# Substitutions in a minibinder against Stage V sporulation protein G

A tyrosine on one strand of the target, Stage V sporulation protein G from Eubacteriales, meets two helices of a 92-residue minibinder. The rest of the site includes hydrophobic strand residues, lysines and a glycine-containing loop. All structures here are computed, and the effect of each substitution is inferred from prediction rather than measured.

Target sequence: MPTVDVRITSMYPPGEVGSIRGYASATIDSCLAIRGIKVVEGGERGLFVSMPSRKTTEGYKEVCFPVTAEFREQLHNVVLSSYQQALEQSVAQQTAPQPEAPEQAGEEPGLQM

Starting binder: GLYEEYRYKIFNLMVAFFEDMHEAARGSREKMRAVNRAFNEFVREFMKGERSIFDVAAELIRRMKEILPEAEDVEIYAKTVEREEREYRAAQ

Each mutant is made from, and compared with, the working design, meaning the best design up to that point. All substitutions are in the binder.

1. The F39->V mutant is predicted to lose much of its affinity. F39, on helix 2, rests against target S19 and V40, and valine is probably too short to fill that space. The mutant cannot be placed reliably on the target, and F39 stays.

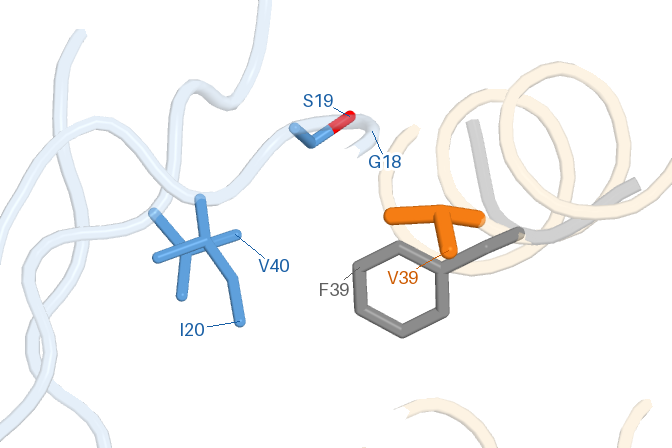
F39->V laid onto the earlier pose, with the old side chain gray, the new one orange and target G18, S19, I20 and V40 blue. Dashes in these pictures mark polar contacts in a single prediction; the discussion ignores those that don't recur across predictions.

2. Given V15->K, the mutant is expected to fall far short of the working design in binding. V15, on helix 1, lies against target K38 and S50, where a long, positive side chain would plausibly be crowded and repelled. No dependable complex emerges, and V15 is kept.

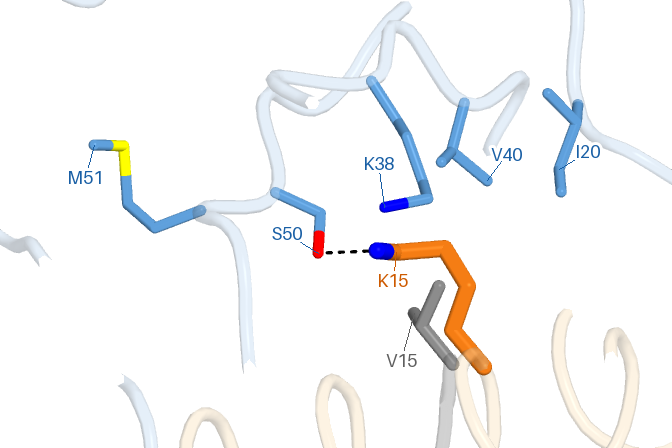
V15->K with target I20, K38, V40, S50 and M51.

3. L13->E yields a binder predicted to grip the target much more firmly. Both side chains reach from helix 1 to target Y60, but binder D20 now hydrogen-bonds to that tyrosine, and binder Y77 contacts it in place of target K55. The gain may come from this rearrangement more than from the glutamate itself. The mutant becomes the working design.

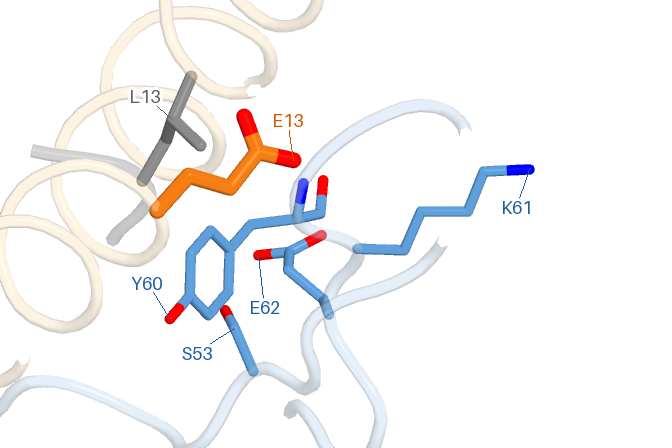
L13->E with target S53, Y60, K61 and E62.

4. The N40->W mutant is predicted to lose affinity. N40, on helix 2, sits against target G18 and hydrogen-bonds to the backbone and side chain of target S19. Tryptophan only grazes S19, suggesting that bulk cannot replace a small polar group matched to this loop. N40 stays.

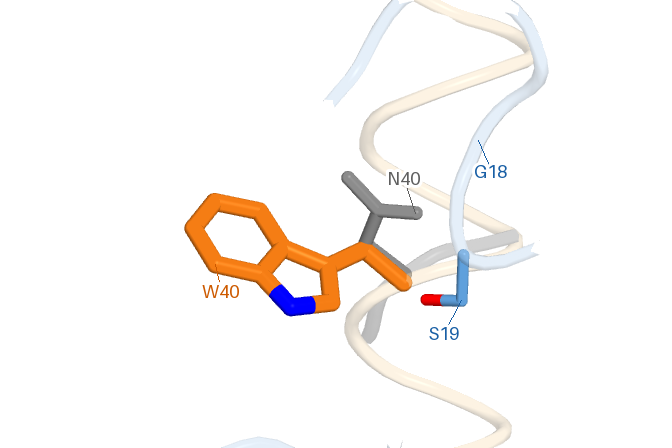
N40->W with target G18 and S19.

5. Given K48->D, the mutant is expected to bind about as well as the working design. Either residue on helix 2 makes only glancing contact with target R45, which may be why reversing the charge brings no benefit. The substitution is not kept.

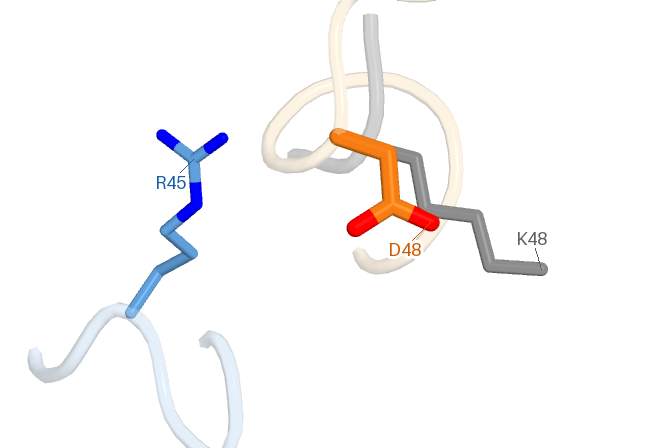
K48->D with target R45.

6. A16->N with N40->D yields a binder predicted to hold the target far less firmly. On helix 1, A16 lies against target Y60, whereas asparagine hydrogen-bonds to target K38 and S53. D40 preserves the loop contacts of N40 but adds a charge. Binder K9 also loses target E62, and binder F11 loses target S50. Crowding at 16 or burial of charge at 40 could be responsible, and neither substitution is retained.

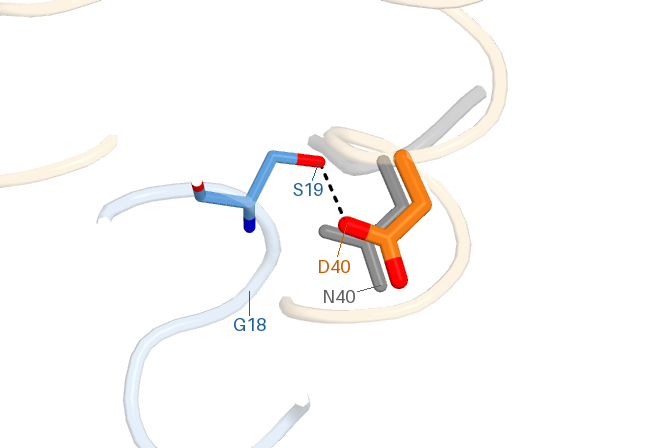
N40->D with target G18 and S19.

7. The mutant carrying F18->L and E19->D is predicted to suffer a large loss of affinity. On helix 1, F18 covers target V17 and I20, while E19 hydrogen-bonds to target Y23 and forms a salt bridge with target K38. Both replacements keep the general chemistry but have less reach, a possible cause of the loss. The mutant has no reliable placement, the two effects cannot be separated, and the pair is dropped.

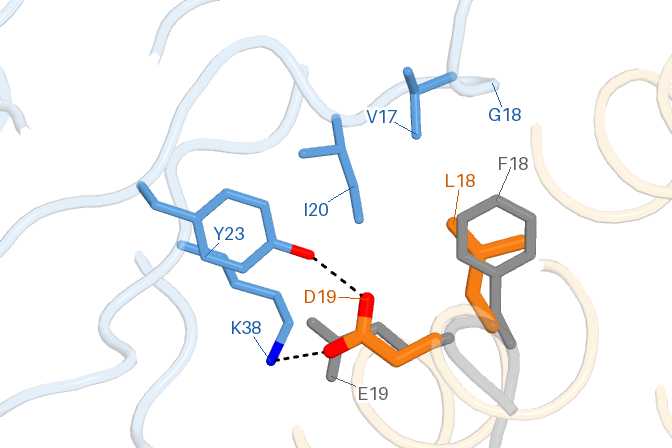
F18->L and E19->D with target V17, G18, I20, Y23 and K38.

8. Given Y8->E and N12->L, binding is expected to fall far below that of the working design. On helix 1, Y8 leans on target F48, and N12 hydrogen-bonds to target S50, E62 and the M51 backbone. The pair removes both an aromatic ring and a hydrogen-bonding amide, and either loss could explain why no trustworthy complex is obtained. Both original residues stay.

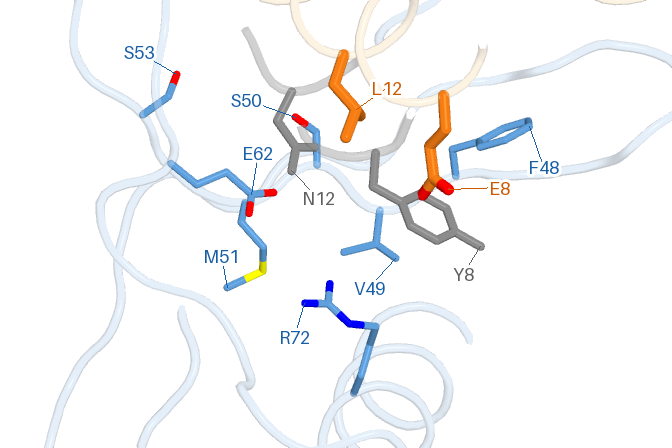
Y8->E and N12->L with target F48, S50, M51, E62 and R72.

9. R83->V yields a binder predicted to grip about as firmly as the working design. R83, on helix 4, hydrogen-bonds to the backbone of target E58 and Y60, while valine makes no lasting contact. These bonds appear to add little, perhaps because water can replace them. The working design is unchanged.

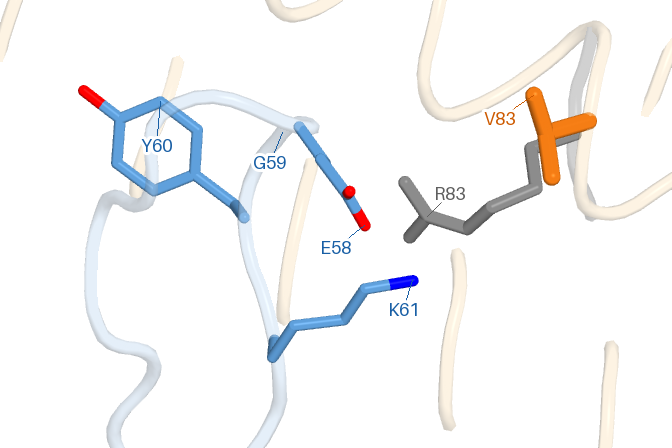
R83->V with target E58, G59, Y60 and K61.

10. The D73->E mutant is predicted to gain substantially in affinity. Both acids on helix 4 form a salt bridge with target K55, but the extra methylene of glutamate may let the binder settle more favorably. Consistent with this, binder N12 adds a backbone hydrogen bond to target S53, and binder E13 reaches target K61. E73 is carried forward.

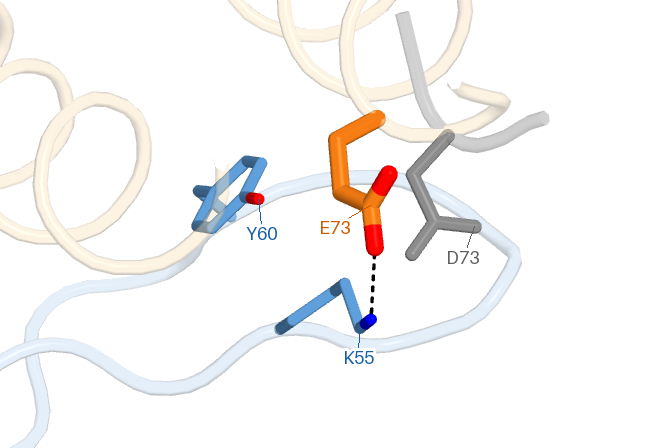
D73->E with target K55 and Y60.

11. Given F17->M, the mutant is expected to bind much more weakly than the working design. F17, on helix 1, meets target Y60, whereas methionine finds no steady partner. The contacts just gained by binder N12 and E13 also disappear, although binder D20 gains a salt bridge with target K55. The aromatic ring probably helps seat the tyrosine, and F17 is kept.

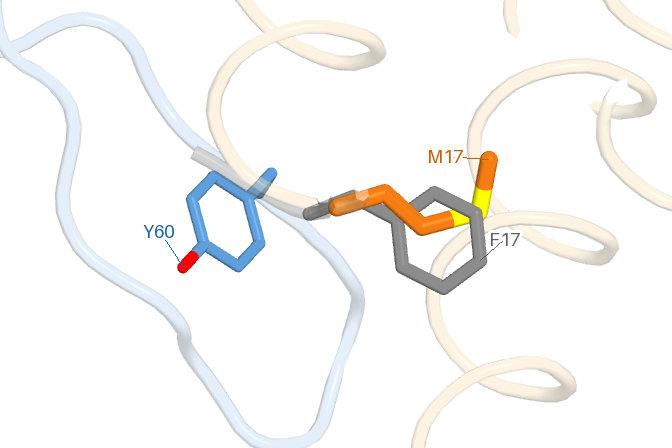
F17->M with target Y60.

12. N12->Y with F18->E yields a binder with a far looser predicted grip. The binder shifts on the target, and Y12 touches target F48 instead of making the hydrogen bonds of N12. E18 gives up target V17 and hydrogen-bonds to target S19 and the I20 backbone, while binder Y8 leaves target F48 and R72. The new contacts apparently do not compensate, though neither substitution can be blamed alone. Both are discarded.

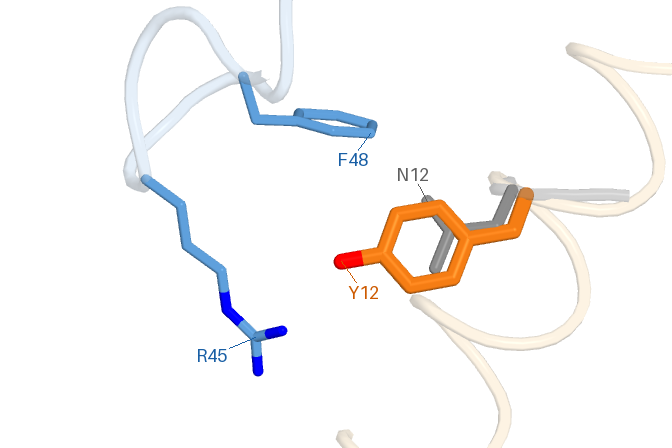
N12->Y with target R45 and F48, the old binder laid onto the new pose.

13. The mutant combining I76->L and Y77->A is predicted to gain affinity. On helix 4, L76 keeps the contacts of isoleucine with target K55, G59 and Y60 and adds T57, while A77 largely withdraws from Y60. Binder K9 also gains a salt bridge with target E62. Altered branching and reduced bulk may fit the helix better to this loop and strand, but their shares are unknown. Both substitutions enter the working design.

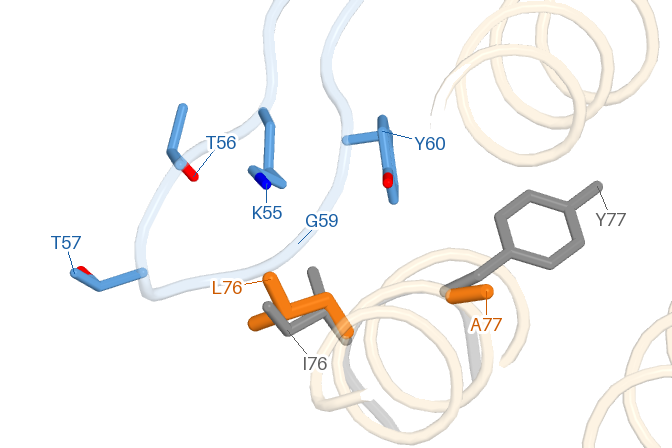
I76->L and Y77->A with target K55, T56, T57, G59 and Y60.

14. Given M47->F, the mutant is expected to roughly equal the working design in binding. Both residues on helix 2 touch target G42 and F48, and phenylalanine trades target R45 for G46 and L47. This patch seems to accept either hydrophobic shape, and M47 stays.

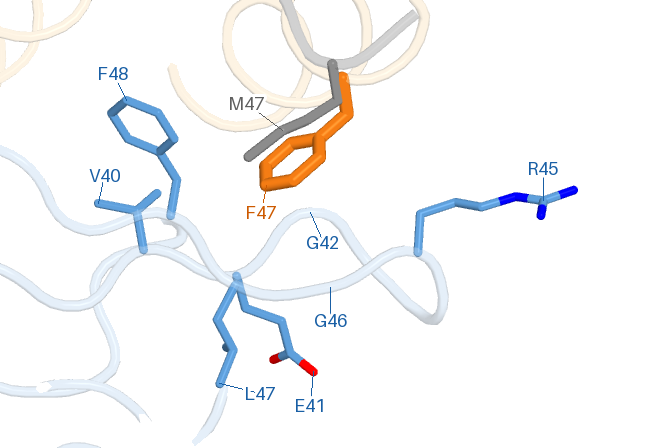
M47->F with target G42, R45, G46, L47 and F48.

15. K79->T yields a binder whose predicted grip is essentially unchanged. K79, on helix 4, hydrogen-bonds to the backbone of target T57 and lies along target E58, which threonine merely brushes. As with binder R83, these contacts appear dispensable. The substitution is not adopted.

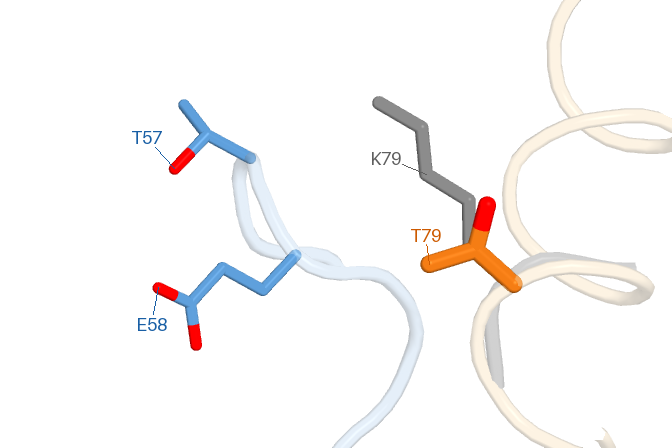
K79->T with target T57 and E58.

16. The E13->L mutant is predicted to keep about the affinity of the working design. Leucine retains target Y60 and K61 and touches target E62 without the like-charge pairing of glutamate, but binder K9 loses its salt bridge to E62. The large advantage of glutamate in mutant 3 therefore seems to depend on context, possibly on the helix 4 residues changed since. E13 remains.

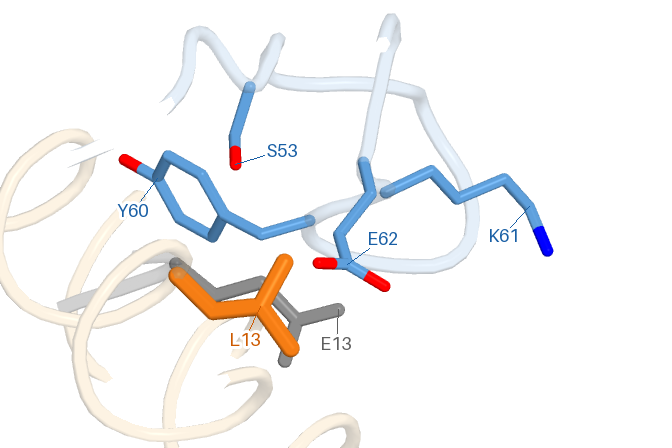
E13->L with target S53, Y60, K61 and E62.

17. Given F18->Y, the mutant is expected to bind about as well as the working design. The ring still covers target V17 and I20, and tyrosine adds hydrogen bonds to the backbone of target V17 and G18. These may only repay the cost of taking the hydroxyl out of water. F18 stays.

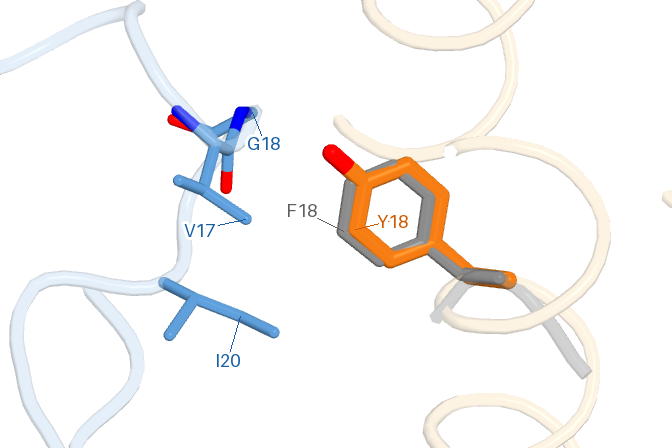
F18->Y with target V17, G18 and I20.

The best design overall is mutant 13, which carries L13->E, D73->E, I76->L and Y77->A and is predicted to bind far better than the starting binder.

Final binder: GLYEEYRYKIFNEMVAFFEDMHEAARGSREKMRAVNRAFNEFVREFMKGERSIFDVAAELIRRMKEILPEAEEVELAAKTVEREEREYRAAQ

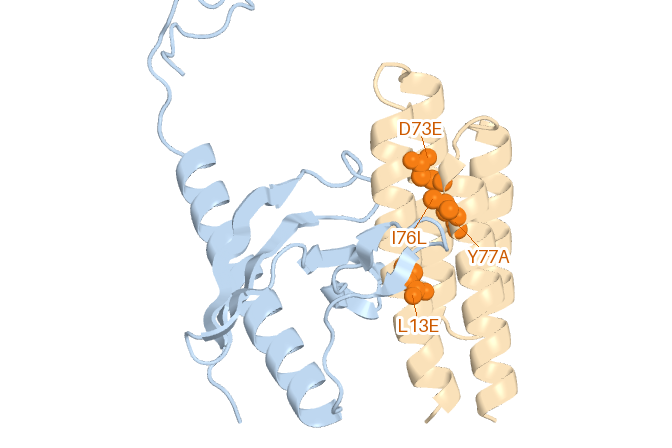
The final complex, with the target pale blue, the binder pale orange and the side chains that differ from the start as orange spheres.

The predictions favor a binder that surrounds target Y60 with helices 1 and 4. On the binder, this means an aromatic F17, a hydrogen-bonding D20, glutamate rather than aspartate at 73 to meet target K55, and L76 paired with A77. With that helix 4, position 13 accepts glutamate or leucine. Elsewhere the predictions favor a compact, nonpolar V15, an aromatic F39, phenylalanine or tyrosine at 18, and a small polar N40 against target S19. Binder Y8, N12, A16 and E19 also seem worth keeping, for their ring, hydrogen bonds, small size and acidic reach respectively, although the evidence comes only from double mutants.

The changes to avoid are lysine at 15, beside target K38, loss of the ring at 17 or 39, and tryptophan at 40. Binder positions 47, 48, 79 and 83 tolerate the substitutions tried, and added hydrogen bonds do not by themselves ensure stronger predicted binding.